The most distinctive residue of this site is a histidine, set in a helix with acidic, basic and greasy neighbors close by. It belongs to a ferritin-like domain-containing protein from an unclassified Hymenobacter, and the binder is a nanobody. Both chains are numbered sequentially.

Target: MTLGSGDNGLLNYAYLLEQLEAAFYQKVVDAFPADFTAEDKAAFVDLRDHEVIHREFFRYALGTNAYDSGGTSITFDFSSFALTTRAGVYAAARTLEDTGVAAYNGAAKLIADTTTLRLLAKIASVEARHAAFVRDQVQPGSFAASDVVADSGDAAGLDTAKTPLEVVELIAKFVPATIVATSLPTS
Starting binder: QVQLVESGGGLVQAGDSLRLSCAASGLTFDDYDMGWFRQAPGREREFVASIIVDLDRAYGTDSVKGRFAISRDNAKNTMYLQMNSLKPEDTAVYYCAAWNDGPSRPWSLYWGQGTQVTVSS

Folding the sequences together gives this model.
Amino acid sequence: MTLGSGDNGLLNYAYLLEQLEAAFYQKVVDAFPADFTAEDKAAFVDLRDHEVIHREFFRYALGTNAYDSGGTSITFDFSSFALTTRAGVYAAARTLEDTGVAAYNGAAKLIADTTTLRLLAKIASVEARHAAFVRDQVQPGSFAASDVVADSGDAAGLDTAKTPLEVVELIAKFVPATIVATSLPTS
Amino acid sequence: QVQLVESGGGLVQAGDSLRLSCAASGLTFDDYDMGWFRQAPGREREFVASIIVDLDRAYGTDSVKGRFAISRDNAKNTMYLQMNSLKPEDTAVYYCAAWNDGPSRPWSLYWGQGTQVTVSS
């Protein structure tokens, strides 16, 4: 799949990330781990619905410029995640949400059109709140008091932006199809 | 308690117009982004149109562009969907949705019960 260039390329990049997140949450909703509470289930249904809303906004903004506008179905592979336990699911969600935050922060620097930048900034703010929720579920109950090493590893501001090519490399294991991102802005 | 109540659905002929309303209670419209989705039988729920409060922009899917217009009345805490030049493919249950990602909460997403729109050829 070819994401394209300029602002349309960056919108296709964001669209792919939202498709990835929506698909991940859908997979969890389709088969909740046995140790999910009713509150966990409700939260993940809400997360799935939010990602679907974001995916559809990018689909709308792209129109016929969407990389999949020809009706091509994309599939994702989450087999590298351990999704049979609550802890495994929340760790996976944290990985994807942190990657998404870094992706939006990196893409915002590369957007040429101010209207497009405002759209990305709006959705990036939502993604940051999703990441905060997921991190809160992992940290306060999982590892007791703050560990200095764990705190340094969990510092959200440390990796607040990644280039589109860095992110594409990080997510490539979840996308069986080849991602052609070589025309995306880099600076 | 947040509630969204859709109204204005019904049976119409192709080429007709309808106006849907979404009355909100338990929230202020200015604090929430709001939009319309629809679901035809056997299909996934799809985005129709929304107003993104912070962007002061209305967005709509390509299949309704130029035919549907979204608006709001802040005094009545109500959002509207004006649907013109209706087609049989617009037949669906139409849902109002509201979402707010305010800093004091991780997120919120609310759906109405839906209102049926049927467009006969």

The histidine is His50. Around it the target offers the acids Asp46 and Asp49, the bases Lys122 and Arg129, and the hydrophobic Ile53, Phe57 and Phe133. Structures and binding effects alike are calculated here; none comes from an experiment. The starting binder has no predicted placement firm enough to trust, so its contacts can't be listed. Each round changes the running best and asks how computed binding responds.

Round 1: I52L/W99L

Ile52 lies in CDR2 and Trp99 in CDR3 of the binder, and the contacts of both are unknown at this stage. What happens when both become leucine?

Result: The pair is disfavored by the calculation, and the starting binder remains the running best. The new pose is no more readable than the old. Losing the aromatic ring of Trp99 may be part of the cost, but the two mutations are not separated.

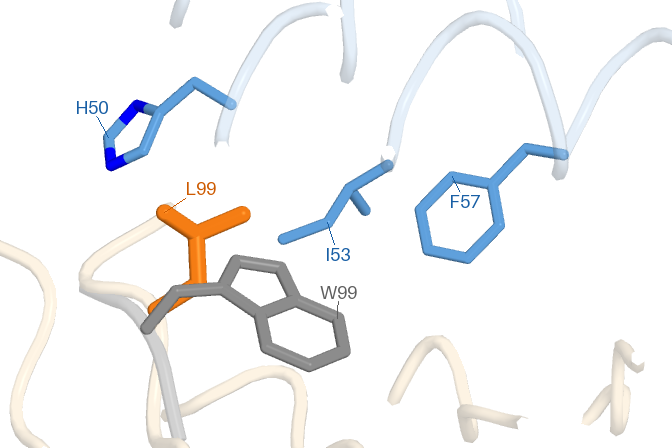
Close-up of W99L near target residues His50, Ile53 and Phe57, with the old side chain gray, the new one orange and the target blue. Throughout, dashed lines are the polar contacts of just the one model drawn; a bond that most other predictions lack is treated as absent in the text.

Round 2: L55Y

Leu55 sits in CDR2, its partners still unresolved. Does a larger aromatic side chain with a polar hydroxyl serve better there?

Result: Computed binding goes down, so Leu55 stays. No reliable contacts exist for either version, and the cause remains open.

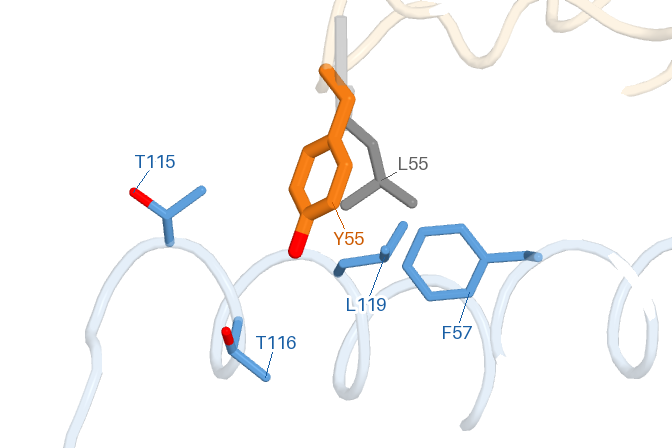
Close-up of L55Y, the old binder laid onto the new pose, with target residues Phe57, Thr115, Thr116 and Leu119.

Round 3: S50N

Ser50 is a small CDR2 residue, again without assigned contacts. Can asparagine, larger and still polar, improve on it?

Result: The mutant is predicted to bind more weakly, and the running best is unchanged. Asparagine's greater bulk could be to blame, but no trusted contact shows it.

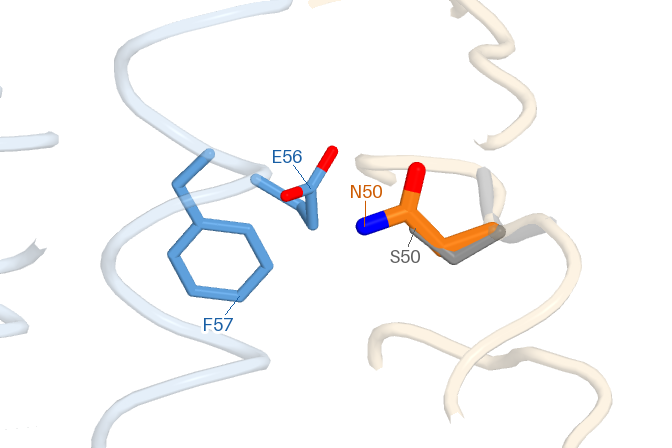
Close-up of S50N, the old binder laid onto the new pose, with target residues Glu56 and Phe57.

Round 4: S50N/S108T

The same CDR2 mutation returns, now with a second one in CDR3, where Ser108 becomes the slightly larger threonine. Neither serine has known partners. Does the combination fare differently?

Result: It too is disfavored against the running best, which stays as it was. S50N is already unfavorable alone, so S108T at least doesn't rescue it; its own effect can't be read from this pair.

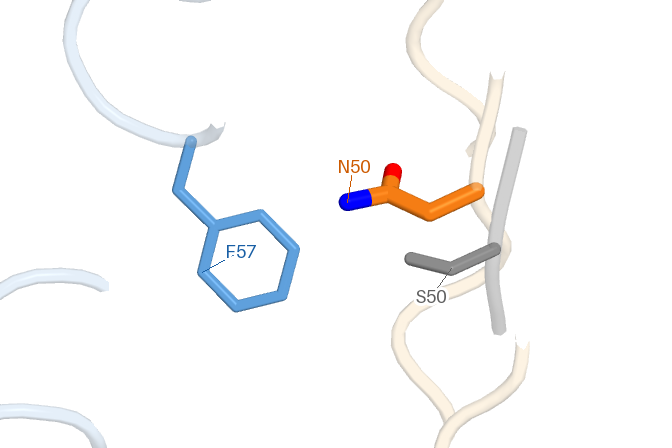
Close-up of S50N in the double mutant, with target residue Phe57.

Round 5: D101L

Asp101 is an acid in CDR3, with contacts not yet resolved. What follows if its charge gives way to a greasy leucine?

Result: Computed binding goes down, and Asp101 is kept. The site contains several basic residues, so losing a negative charge is a plausible reason, though the uncertain pose can't confirm it.

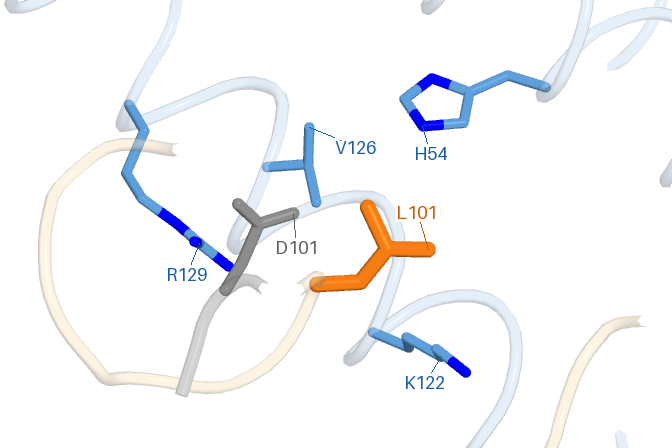
Close-up of D101L, the old binder laid onto the new pose, with target residues His54, Lys122, Val126 and Arg129.

Round 6: S108K

Ser108 in CDR3 is tested again, this time alone. Its contacts are unknown. What does a long, positively charged lysine do in its place?

Result: Computed binding goes up by a large margin, and S108K enters the running best. The predicted pose is now clear enough to read, and it shows Lys108 making slight contact with target Asp46 and His50. A positive charge near the acid Asp46 probably helps, though such light contact hardly accounts for the whole gain.

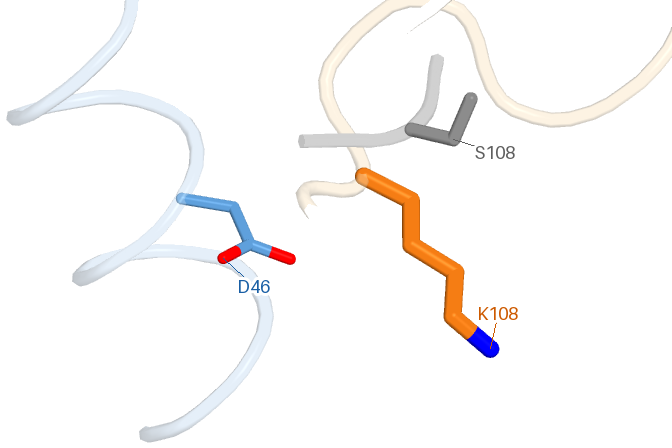
Close-up of S108K beside target residue Asp46.

Round 7: Y59W

Tyr59, at the end of CDR2, rests against target Glu56, Phe57 and Tyr60, and its side chain hydrogen-bonds to the backbone of Ile53. Is tryptophan, a bigger aromatic, an improvement?

Result: No; the mutation is predicted to bind more weakly, and Tyr59 remains. Trp59 keeps the three neighbors but loses the hydrogen bond to Ile53. Its extra bulk may also suit this spot poorly.

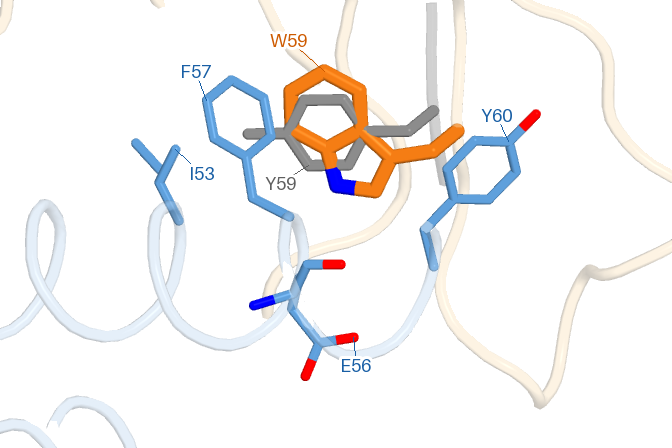
Close-up of Y59W with target residues Ile53, Glu56, Phe57 and Tyr60.

Round 8: Y59Q

The same tyrosine, with the same contacts, is now exchanged for glutamine, which is polar and has no ring. How much does the ring matter?

Result: A great deal, it seems: computed binding falls far below the running best, which is retained. Gln59 touches only Tyr60. Elsewhere, Leu55 loses Leu119, Thr61 its hydrogen bond to Glu56, and Trp99 its contact with His50, while Asp101, Pro103 and Arg105 pick up new contacts with Lys122 or Arg129. The likeliest reason is the loss of aromatic surface.

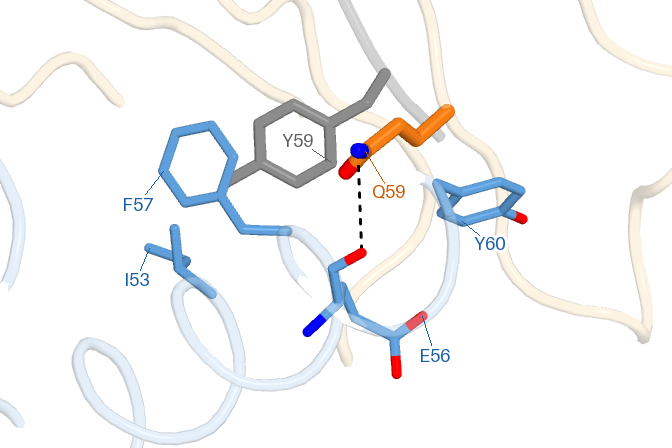
Close-up of Y59Q with target residues Ile53, Glu56, Phe57 and Tyr60.

Round 9: L55Y/P106N

In the current pose, Leu55 lies against target Leu119. Pro106, in CDR3, touches Arg129 and forms a backbone hydrogen bond to His50. What happens when Leu55 becomes tyrosine and Pro106 asparagine?

Result: The double mutant is strongly disfavored, and neither change is kept. Tyr55 holds no stable target contact, Asn106 only grazes Arg129, and the hydrogen bond to His50 is gone. Thr61 also loses its bond to Glu56, though Asp101 gains contact with Lys122. L55Y is unfavorable alone in round 2, but here the blame can't be divided.

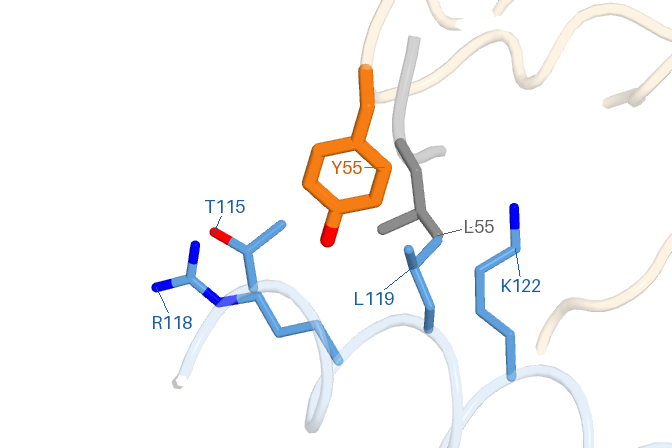
Close-up of L55Y in the double mutant, with target residues Thr115, Arg118, Leu119 and Lys122.

Round 10: W107S

Trp107 in CDR3 spreads over target Leu47, His50, Arg129, His130 and Phe133. Can small, polar serine stand in for it?

Result: Computed binding goes down, and the tryptophan stays. Ser107 still meets His50 and gains a hydrogen bond to Arg129, but contact with Leu47, His130 and Phe133 disappears. Serine is probably too small to replace that broad aromatic surface.

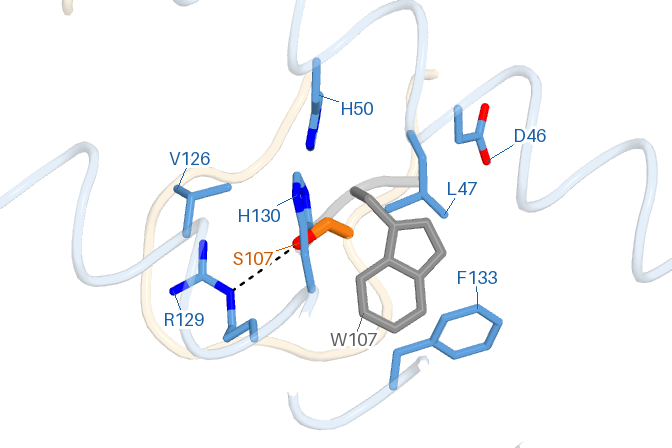
Close-up of W107S with target residues Asp46, Leu47, His50, Val126, Arg129, His130 and Phe133.

Round 11: Y59F/L109M

Tyr59 has the contacts described in round 7. Leu109, in CDR3, lies against target Asp46, Asp49 and His50. What if the tyrosine loses its hydroxyl and the leucine becomes a methionine?

Result: The pair is favored by the calculation, and both mutations join the running best. Phe59 gives up the hydrogen bond but now packs against Ile53 as well as Glu56, Phe57 and Tyr60. Met109 keeps its neighbors and adds a backbone hydrogen bond to Asp46, while Lys65 reaches Tyr60. Phenylalanine may suit this partly greasy patch, but the gain belongs to the pair.

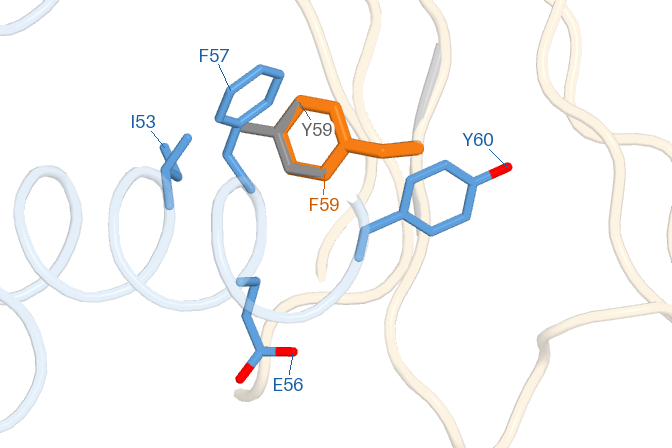
Close-up of Y59F with target residues Ile53, Glu56, Phe57 and Tyr60.

Round 12: F59Y/M109R

Phe59 and Met109 hold the contacts just described. Now position 59 returns to tyrosine, and position 109 takes a positively charged arginine facing two acids. Does the added charge pay?

Result: The double mutant is predicted to bind far more weakly, so Phe59 and Met109 stay. Tyr59 regains its hydrogen bond to the Ile53 backbone, and Arg109 forms salt bridges with Asp46 and Asp49. Yet residue 109 no longer touches His50, and neither does Trp99. These losses may outweigh the new charge pairs, but the two mutations remain unseparated.

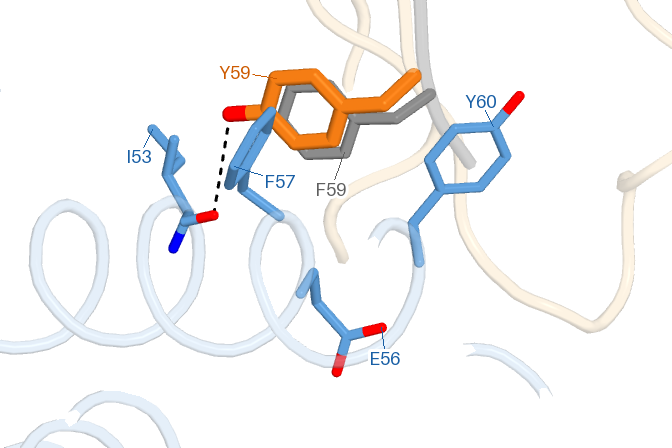
Close-up of F59Y with target residues Ile53, Glu56, Phe57 and Tyr60.

Round 13: K108V

Lys108 makes only light contact with target Asp46 and His50. Does it matter if uncharged valine replaces it?

Result: It does: computed binding goes down, and the lysine is kept. Val108 shows the same light contacts, so those don't explain the drop. The lost positive charge near Asp46 is the likelier reason.

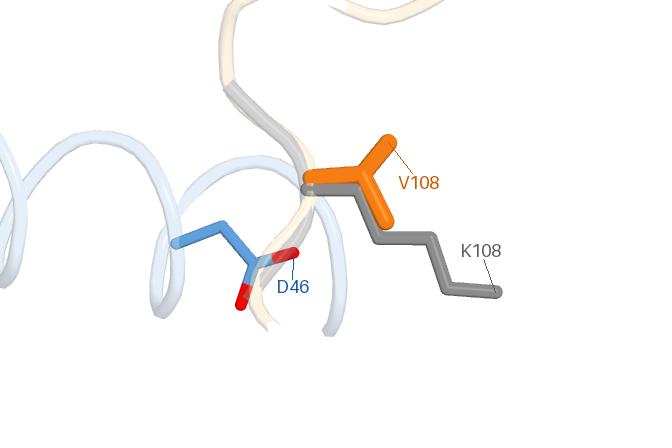
Close-up of K108V beside target residue Asp46.

Round 14: L55M

Leu55 rests on target Arg118 and Leu119. Is methionine, also hydrophobic but more flexible, any different?

Result: Computed binding is essentially unchanged, and leucine stays in the running best. Met55 covers the same two residues, which fits the level outcome. A new salt bridge between Arg105 and Asp46 brings no visible benefit.

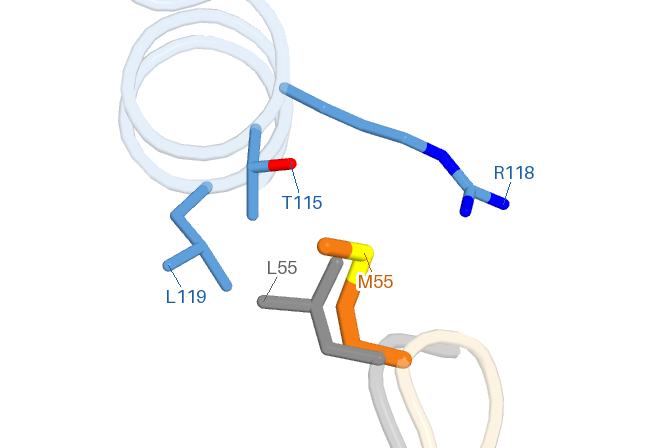
Close-up of L55M with target residues Thr115, Arg118 and Leu119.

Round 15: D54E

Asp54 in CDR2 forms a salt bridge with target Lys122 and lies close against it. Does glutamate, one carbon longer, do as well?

Result: About as well; the calculation sees no meaningful difference, and Asp54 is retained. Glu54 keeps the salt bridge but loses the closer packing. The preserved negative charge probably explains the tie.

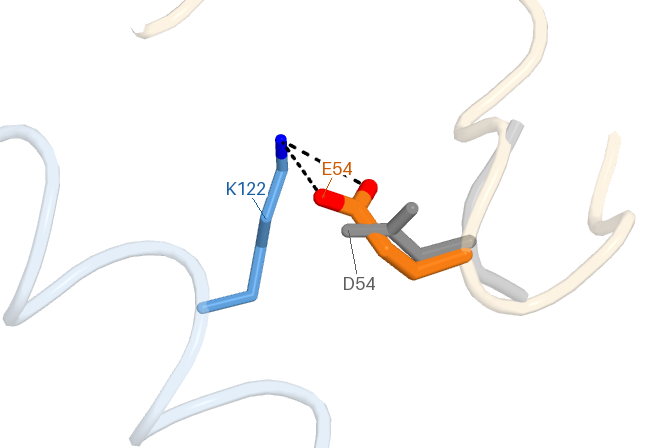
Close-up of D54E beside target residue Lys122.

What this target wants

The overall best is the binder from round 11, which carries S108K, Y59F and L109M. It is predicted to bind far more tightly than the start, through a confidently modelled interface.

Final binder: QVQLVESGGGLVQAGDSLRLSCAASGLTFDDYDMGWFRQAPGREREFVASIIVDLDRAFGTDSVKGRFAISRDNAKNTMYLQMNSLKPEDTAVYYCAAWNDGPSRPWKMYWGQGTQVTVSS

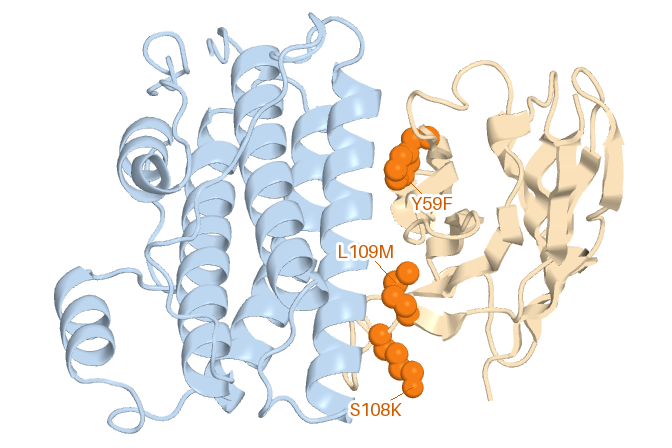
The whole final complex, target pale blue and binder pale orange, with the side chains that differ from the start as orange spheres.

The predictions favor a negative charge facing Lys122: Asp33, Asp54 and Asp101 all pair with it in the final model, and Asp101 also reaches Arg129. Glutamate serves equally at 54, while leucine at 101 is disfavored. Position 55 wants a compact hydrophobic side chain against Arg118 and Leu119; leucine and methionine tie, and tyrosine is best avoided.

Position 59 wants a ring of moderate size over Ile53, Glu56, Phe57 and Tyr60. Glutamine is much worse and tryptophan worse; phenylalanine's edge over tyrosine is unproven, since both comparisons include a change at 109. Around His50, a broad aromatic at 107 is favored over serine. Trp99 also touches His50, but its replacement is tested only alongside I52L.

Near Asp46, lysine at 108 is favored over both serine and valine. Positive charge is no general remedy there, however: arginine at 109 appears only in a much weaker pair, while methionine appears in a favorable one. Asparagine at 50 is also best avoided, for reasons the contacts don't reveal.